The target is a MarR family winged helix-turn-helix transcriptional regulator from Hyphomonas.

Target sequence: MRAAEEARHKAGLSRPELQILMAIRYTPGQTVGDLRDSLSMTVPTFARIIGELDKRGLIEREREQASDKRRRTLTLSDAGTTLTTQITIVLRERLRLAYRAAGPDAVEGARKVMDALVK

Starting minibinder sequence: MTREEVIEEIERDIIRLVRETGVLDDALARNISALLAGFRRMENVEAARMIHRKAARTLEELGAAKANGEDKSEAYENLADAVIGIVLNS

A model of the two together, with the target as the first chain:
Amino acid sequence: MRAAEEARHKAGLSRPELQILMAIRYTPGQTVGDLRDSLSMTVPTFARIIGELDKRGLIEREREQASDKRRRTLTLSDAGTTLTTQITIVLRERLRLAYRAAGPDAVEGARKVMDALVK
Amino acid sequence: MTREEVIEEIERDIIRLVRETGVLDDALARNISALLAGFRRMENVEAARMIHRKAARTLEELGAAKANGEDKSEAYENLADAVIGIVLNS
């Protein structure tokens, strides 16, 4: 999706950086281990990118309770939330335009399938 | 489980959750059709599972909003985010 690449480039994010930020946004409060498992990244690559996002102030680690460090979670900082919100707004609008461009036949077909599924 | 088996399981779960919402409108139909088509094309199973969890939570929120007579706009935006997630992970 060209709009996604343009928005990413404007934000100064590599593809894996955007992928990680959006994964944190999708499932807030997931642990570091769960997040890495959800992505096809090696441990060293994942750790490097998390370090870069942390340096940019885009993510936060929850302050650890001493009893379970494997349960550390990642959240977006205010800056990370602002940046990903800006990207998402552009992509949602592009999605709306794509639905309109697909035309009334595609919309009617989707509705008919949906009607059949819910009955 | 094979990739195809995981995707089929995700599809069955999404269809079940859609039925449970009790919602039948064009906004849901568009996003669900895009989600189902998108899952079919995904090669990364773990990304598909992540997006599945997002979609499932959103459909539960949509069903709750309908049941409570509440505005559904936020749930629809969150569902569109799941469609976007497929694009970003493809």

Nothing here is measured: all structures and effects on binding are a model's predictions.

In binder helix 4, Ile84 rests against the target's Leu91 and Arg92, and Val87 against the target's Met1. Does Ile84Met with Val87Ile affect binding?

Result: It seems to: predicted binding weakens greatly. The mutant cannot be placed on the target with confidence. Both mutations keep hydrophobic side chains, so shape may be the problem, though neither can be singled out. The starting design remains the parent sequence, on which the next mutant is built.

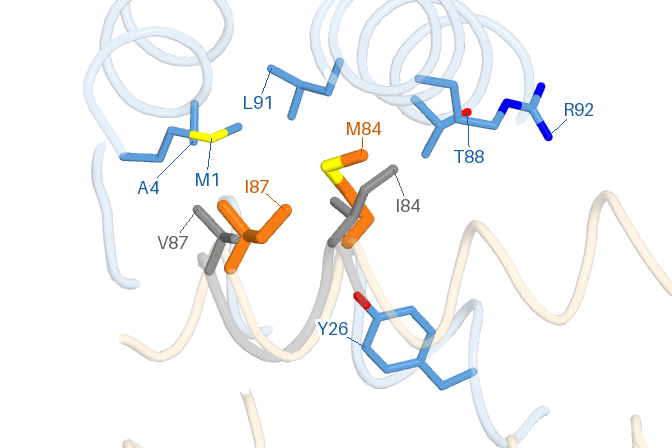
Ile84Met and Val87Ile, with old side chains in gray, new ones in orange, and target residues including Met1, Leu91 and Arg92 in blue. In every panel, a dashed line is a polar contact in that particular model; the text goes by what most predictions agree on, which may be fewer bonds.

Ile84Asp puts a charge beside target Leu91 and Arg92, while Asn89Val replaces a helix 4 residue that grazes target Gln19 and Leu39. Is the pair affinity-enhancing, affinity-reducing or affinity-neutral?

Result: Strongly affinity-reducing, by prediction, and no reliable complex emerges. Burying a carboxylate against leucine plausibly costs more than the nearby arginine repays, although Asn89Val may contribute.

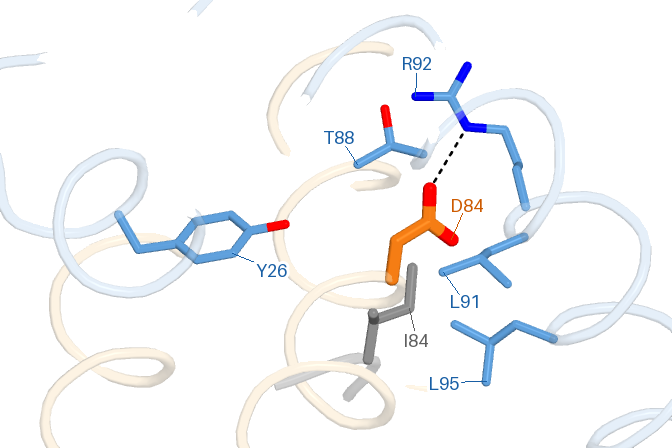
Ile84Asp with target Thr88, Leu91, Arg92 and Leu95.

If Val87Asp were made, changing the helix 4 side chain that lies against target Met1, would binding suffer?

Result: No, predicted binding actually improves. Binder Asp87 still touches Met1, and the backbone of its neighbour Leu88 gains a hydrogen bond to target Gln19. The site may be exposed enough to suit a charge, letting the helix settle differently. This mutant becomes the parent sequence.

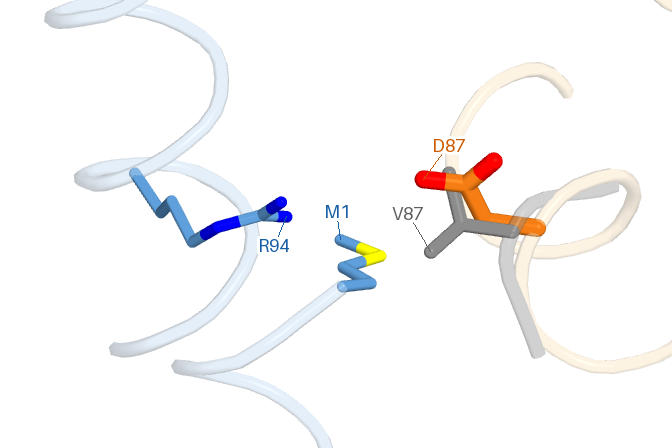
Val87Asp with target Met1 and Arg94.

Besides that backbone bond, binder Leu88 has a side-chain contact with target Met22. Does Leu88Phe send binding up, down or leave it flat?

Result: Down, in the model. The mutant's placement is uncertain, so its contacts cannot be read, but a rigid ring may fit poorly in a space that suits leucine.

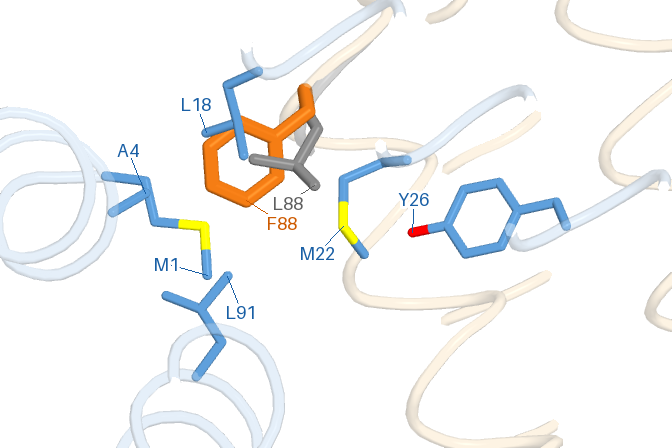
Leu88Phe laid onto the parent's pose, with target Leu18, Met22 and Leu91.

Binder Leu24, in a loop, touches target Met114, and binder Ile84 meets target Leu91 and Arg92. Is Leu24Tyr with Ile84Glu likely to strengthen binding?

Result: No, it is predicted to weaken it severely, leaving no dependable pose. As with aspartate, an acid at position 84 probably spoils a hydrophobic contact, though the tyrosine's share is unknown.

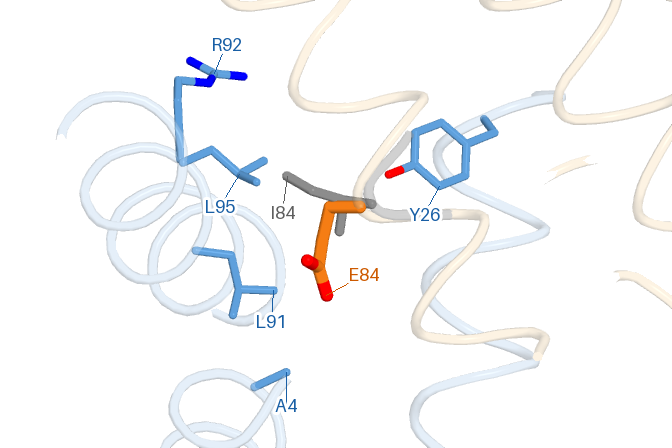
Ile84Glu with target Leu91, Arg92 and Leu95.

Ile84Val trims a single carbon from the side chain facing target Leu91 and Arg92. Does this affect binding?

Result: It seems to: modelled binding weakens, and the binder's position becomes uncertain. Valine is also hydrophobic and beta-branched, so this lone mutation suggests that the site needs isoleucine's full shape.

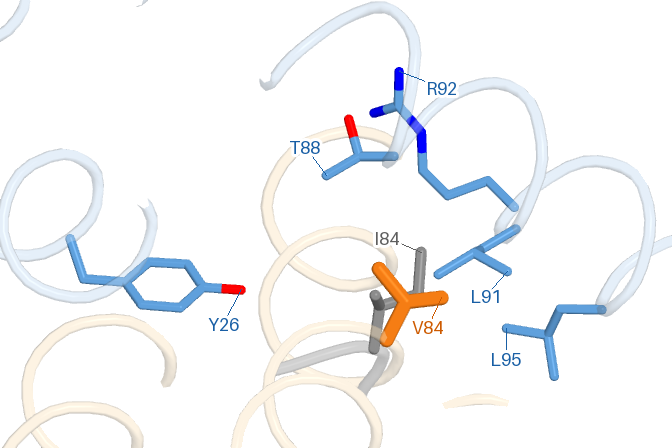
Ile84Val with target Thr88, Leu91 and Arg92.

Arg30 in binder helix 2 lies against target Tyr99 and Val107, and binder Asp87 against target Met1. Does Arg30Tyr with Asp87Trp count as affinity-enhancing, affinity-reducing or affinity-neutral?

Result: Affinity-reducing, as computed. Binder Tyr30 keeps both partners, Trp87 adds target Leu95 to its Met1 contact, and binder Met50 picks up target Tyr26. These added contacts do not explain the decline.

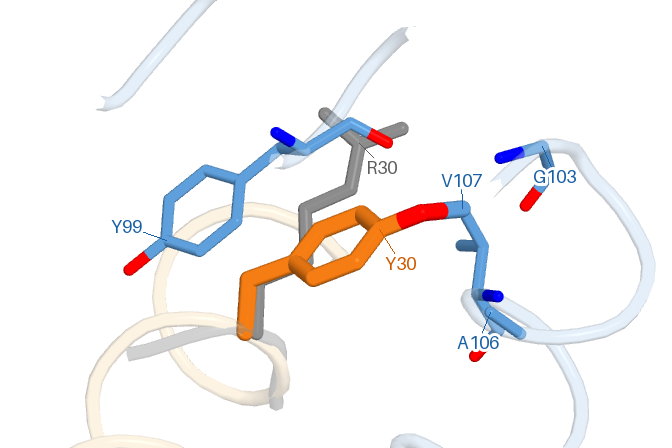
Arg30Tyr with target Tyr99, Ala106 and Val107.

The binder's loop residue Leu24 touches target Met114, while Gly85 in binder helix 4 makes a backbone hydrogen bond to target Tyr26. If Leu24Asn and Gly85Met were made, would binding suffer?

Result: No, predicted binding improves greatly. Binder Asn24 hydrogen bonds to target Arg111 through both backbone and side chain, and binder Met85 nestles against target Met22, Ala23 and Tyr26. The backbone of binder Asp25 also bonds to Arg111, while binder Lys54 bonds to the Tyr26 backbone and binder Asp81 leans on that tyrosine. Methionine plausibly fills a hydrophobic space that glycine leaves empty, but the two effects are not separated. Both mutations enter the parent sequence.

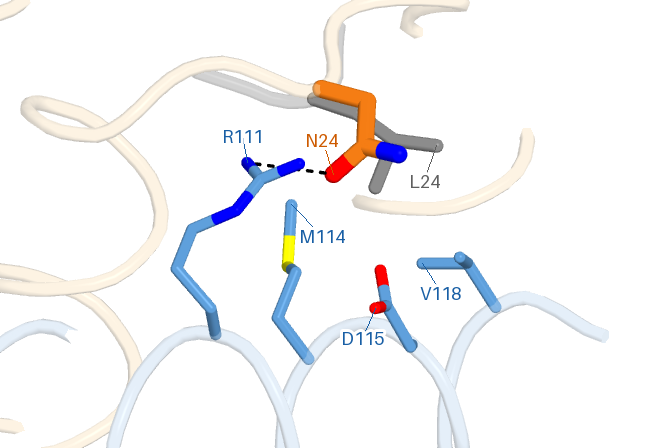
Leu24Asn with target Arg111, Met114, Asp115 and Val118.

In binder helix 4, Ala80 only brushes target Leu95, and Ala82 only brushes target Tyr26. Is Ala80Gly with Ala82Val likely to strengthen binding?

Result: No, it is expected to weaken it. Binder Gly80 still grazes Leu95, but Val82 has no lasting target contact. Binder Leu88 gains target Leu18, while binder Val18, Glu46 and Ile51 lose target Met114, Asp37 and Tyr26, respectively. Glycine and valine both favor helices less than alanine does, which may unsettle helix 4.

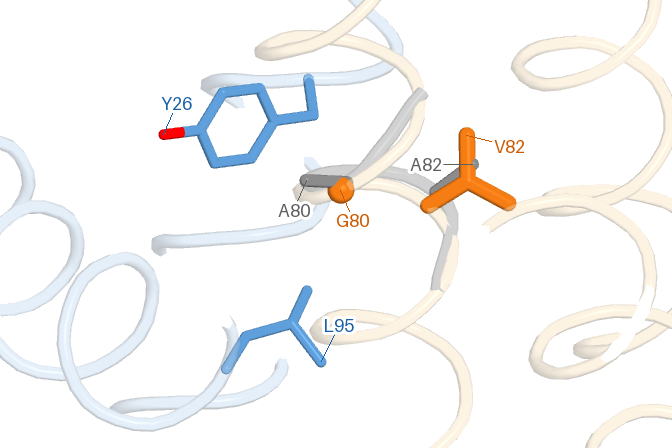
Ala80Gly and Ala82Val with target Tyr26 and Leu95.

Glu46 in binder helix 3 sits against target Asp37 and Ser38. Does Glu46Leu affect binding?

Result: It doesn't appear to, in the model. Binder Leu46 keeps only Asp37, binder Ile32 gains target Met114, and binder Met50 loses Ser38. Removing an acid next to another acid brings no clear benefit, perhaps because water screens the pair. The parent sequence keeps glutamate.

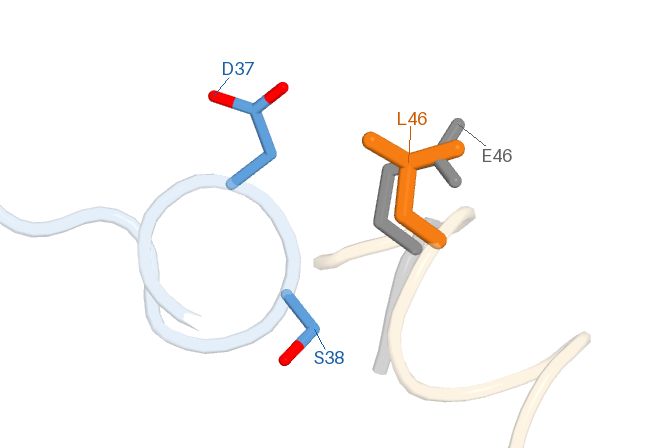
Glu46Leu with target Asp37 and Ser38.

Arg19 in binder helix 1 touches target Leu117 and Val118 and hydrogen bonds to the Leu117 backbone. Is Arg19Leu affinity-enhancing, affinity-reducing or affinity-neutral?

Result: About affinity-neutral, by prediction, and it is not kept. Binder Leu19 retains only Val118. Binder Ala82 gains target Tyr26, binder Leu28 and Ala29 lose target Met114, and binder Glu46 loses target Asp37. The arginine's hydrogen bond seems to be worth little.

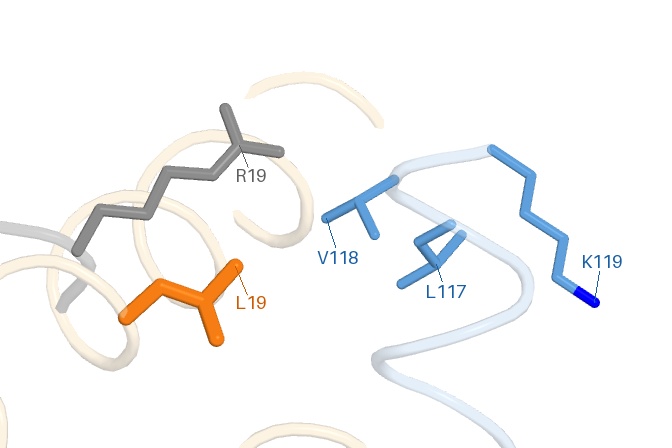
Arg19Leu with target Leu117, Val118 and Lys119.

Ser33 in binder helix 2 touches target Ala110. Ile51 in binder helix 3 rests on target Tyr26 and bonds to it through its own backbone. Would binding suffer if Ser33Leu and Ile51Phe were made?

Result: Yes, predicted binding suffers badly. Binder Leu33 adds target Val113, but binder Phe51 trades Tyr26 for target Thr27. Binder Arg19 gains a bond to the target's Val118 backbone, while binder Asp25 and Lys54 lose their bonds to target Arg111 and Tyr26, and binder Ala34 leaves target Tyr99. A disturbed fit around Tyr26 is a plausible cause, although Ser33Leu may share the blame.

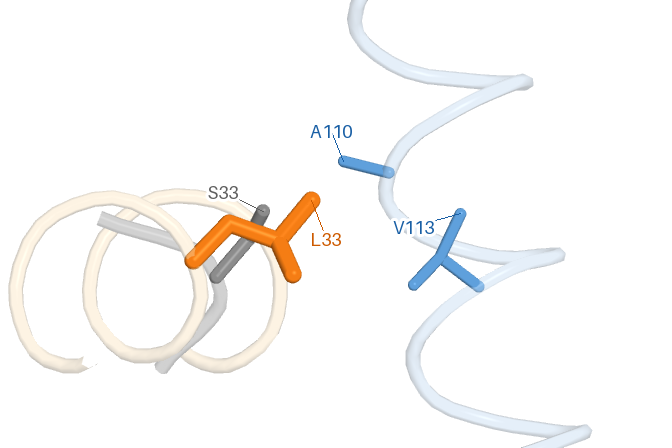
Ser33Leu with target Ala110 and Val113.

Arg19Gln puts a shorter, neutral side chain where arginine touches target Leu117 and Val118 and bonds to the Leu117 backbone. Is the effect on binding up, down or flat?

Result: Flat, as modelled. Binder Gln19 touches only Val118, and binder Ile32 gains target Met114. With leucine also tolerated, this position probably lies at a forgiving edge of the interface. Arginine stays in the parent sequence.

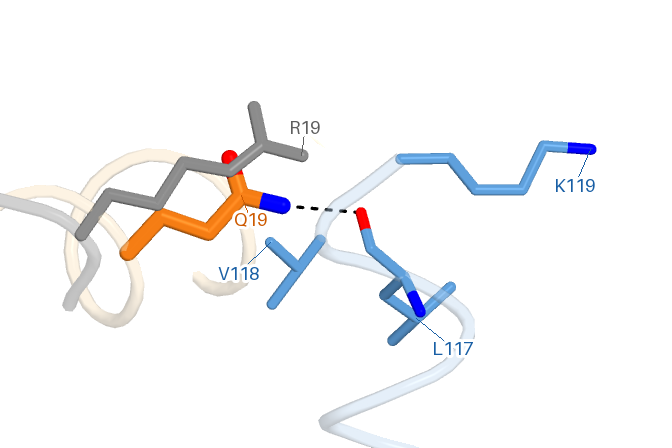
Arg19Gln with target Leu117, Val118 and Lys119.

Ile51Leu moves a methyl branch in a residue that holds target Tyr26 by both side chain and backbone. Is it likely to strengthen binding?

Result: No, computed binding is far weaker. Binder Leu51 still touches Tyr26 but lacks the hydrogen bond. Binder Asn24 loses its backbone bond to target Arg111, and binder Ala29 and Ala34 part from target Met114 and Tyr99. New contacts from binder Arg19, Ile32 and Asn44 do not compensate. Isoleucine's exact shape may set how the whole binder sits, which would also fit the phenylalanine mutant.

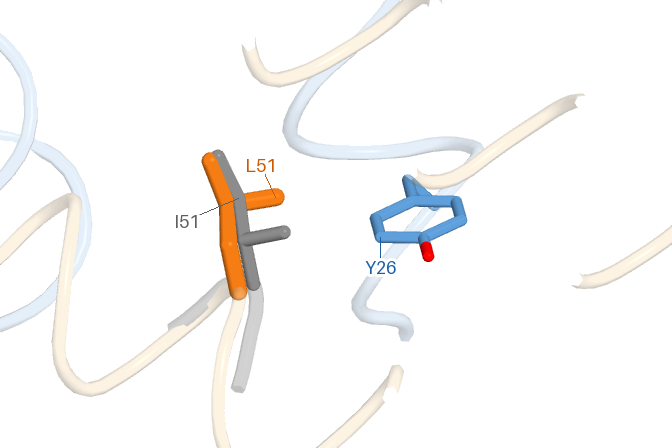
Ile51Leu with target Tyr26.

Binder Asn24 hydrogen bonds to target Arg111, and Glu77 in binder helix 4 lies against target Arg92 in a salt bridge. Does Asn24Leu with Glu77Asn affect binding?

Result: It seems to: predicted binding improves. The restored Leu24 keeps the backbone bond to Arg111, though binder Asp25 loses its own, and binder Asn77 touches Arg92 without a salt bridge. The contacts do not account for the gain. Asparagine at 24 does look dispensable, which hints that Met85 matters in the earlier pair. This mutant becomes the parent sequence.

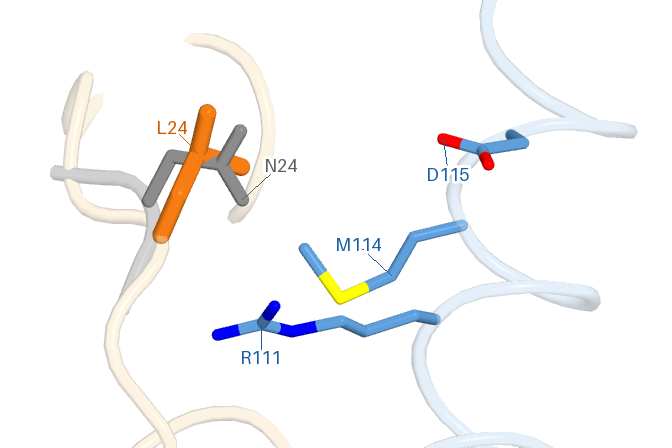
Asn24Leu with target Arg111, Met114 and Asp115.

Ala82 in binder helix 4 now rests against target Tyr26. Is Ala82Leu affinity-enhancing, affinity-reducing or affinity-neutral?

Result: Sharply affinity-reducing, in the prediction. Binder Leu82 finds no stable partner on the target. Binder Ala80 gains target Arg92 and binder Asp81 makes new contacts with target Tyr26 and Thr88, but helix 2 loses packing against target Val107 and Tyr99. A larger side chain probably has no room here and shifts the binder, in keeping with the mutant carrying Ala82Val.

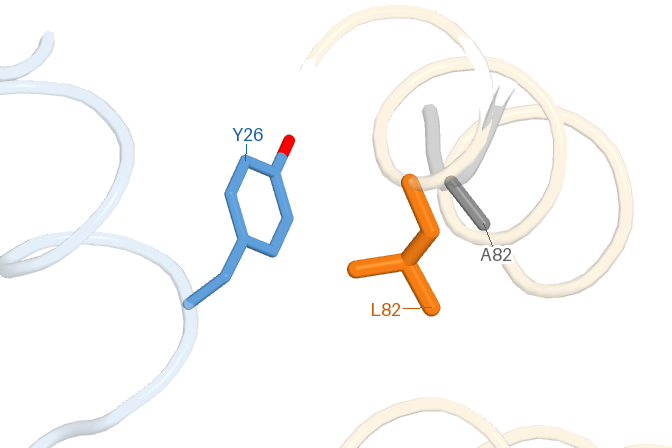
Ala82Leu with target Tyr26.

Binder Asp87 touches target Met1 and bonds to its backbone, while binder Leu88 touches target Met22. If Asp87Leu and Leu88Phe were made, would binding suffer?

Result: Yes, modelled binding suffers greatly. Binder Leu87 touches Met1 without the bond, and binder Phe88 spreads over target Met1, Ala4, Leu18, Met22 and Leu91. Other contacts appear too, but binder Leu24 and Ala47 lose their backbone bonds to target Arg111 and Ser38. The ring, already unfavorable alone, may wedge the partners out of register, and losing the aspartate may add to the cost.

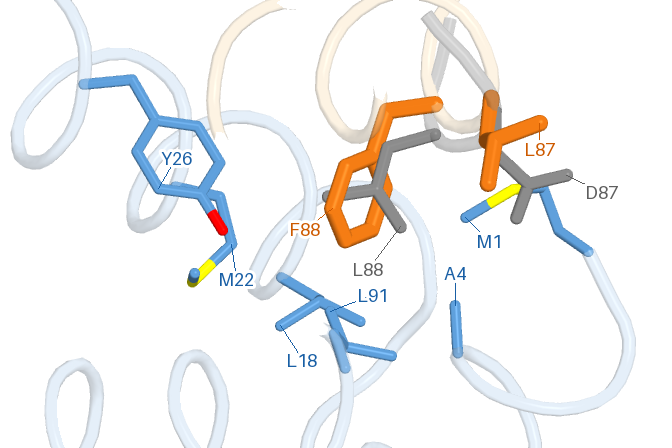
Asp87Leu and Leu88Phe with target Met1, Ala4, Leu18, Met22 and Leu91.

Ala29 in binder helix 2 touches target Arg111, and binder Ile84 sits on target Leu91 and Arg92. Up, down or flat: how does Ala29Tyr with Ile84Thr affect binding?

Result: Down, by prediction. Binder Tyr29 adds target Met114, but binder Thr84 only skims target Met22 and Leu91, and binder Leu24 loses its bond to Arg111. Poorer packing at position 84 would match the valine result, though the tyrosine is not tested alone.

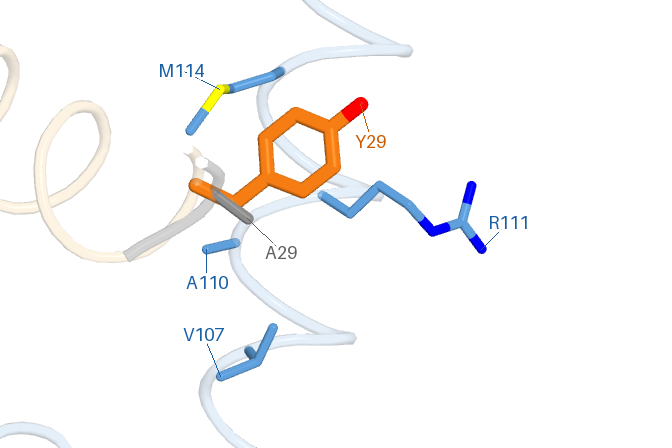
Ala29Tyr with target Val107, Ala110, Arg111 and Met114.

Asp81 in binder helix 4 forms salt bridges with target Arg25 and Arg92 and touches target Tyr26. Is Asp81Tyr likely to strengthen binding?

Result: No, it is predicted to weaken it greatly. Binder Tyr81 lies against target Met22, Tyr26 and Thr88, but the salt bridges are gone. Binder Arg30 and Asp87 gain backbone bonds to target Tyr99 and Arg15, while binder Leu24 loses its bond to target Arg111, and binder Asp26 and Arg30 leave target Val107. Aromatic packing apparently cannot replace a negative charge between arginines.

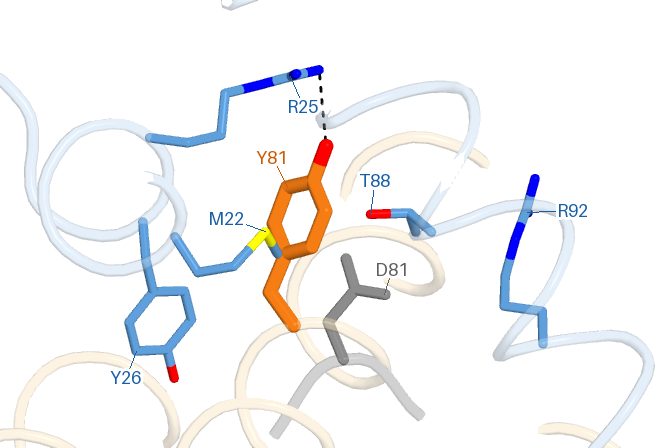
Asp81Tyr with target Met22, Arg25, Tyr26, Thr88 and Arg92.

The best design overall carries Glu77Asn, Gly85Met and Val87Asp, with position 24 back at leucine, and is predicted to bind far better than the start.

Final sequence: MTREEVIEEIERDIIRLVRETGVLDDALARNISALLAGFRRMENVEAARMIHRKAARTLEELGAAKANGEDKSEAYNNLADAVIMIDLNS

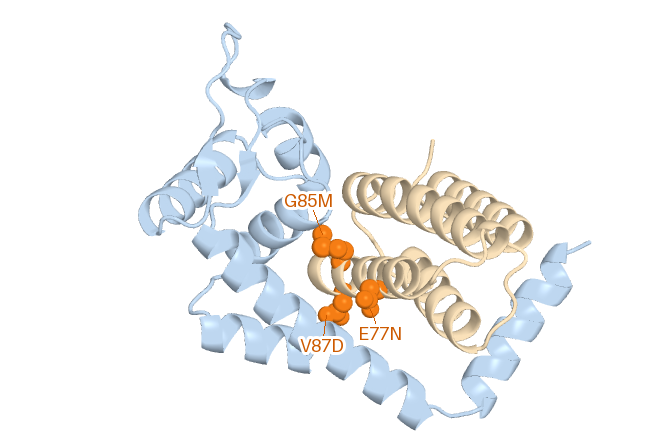
The final complex, with the target in pale blue, the binder in pale orange, and the side chains changed by Glu77Asn, Gly85Met and Val87Asp as orange spheres.

What does this target want from a binder? The predictions favor a close fit of binder helices 3 and 4 around target Tyr26 and its neighbours. On the binder, that means isoleucine at 51 and a small alanine at 82 against the tyrosine, methionine at 85 reaching target Met22 and Ala23, isoleucine at 84 on target Leu91 and Arg92, and leucine at 88 on target Met22. They also favor aspartate at 81, between target Arg25 and Arg92, and at 87, beside target Met1. The binder's loop at 24 and helix 2 extend the interface to target Arg111, Val107 and Tyr99.

Binder positions 19 and 46 tolerate the mutations tried, and 77 does not appear to need its salt bridge. The predictions argue against shortening or charging position 84, reshaping 51, enlarging 82, or putting an aromatic ring at 81 or 88. A larger side chain that touches more of the target often comes with weaker predicted binding, so each local gain has to be weighed against what the rest of the interface loses.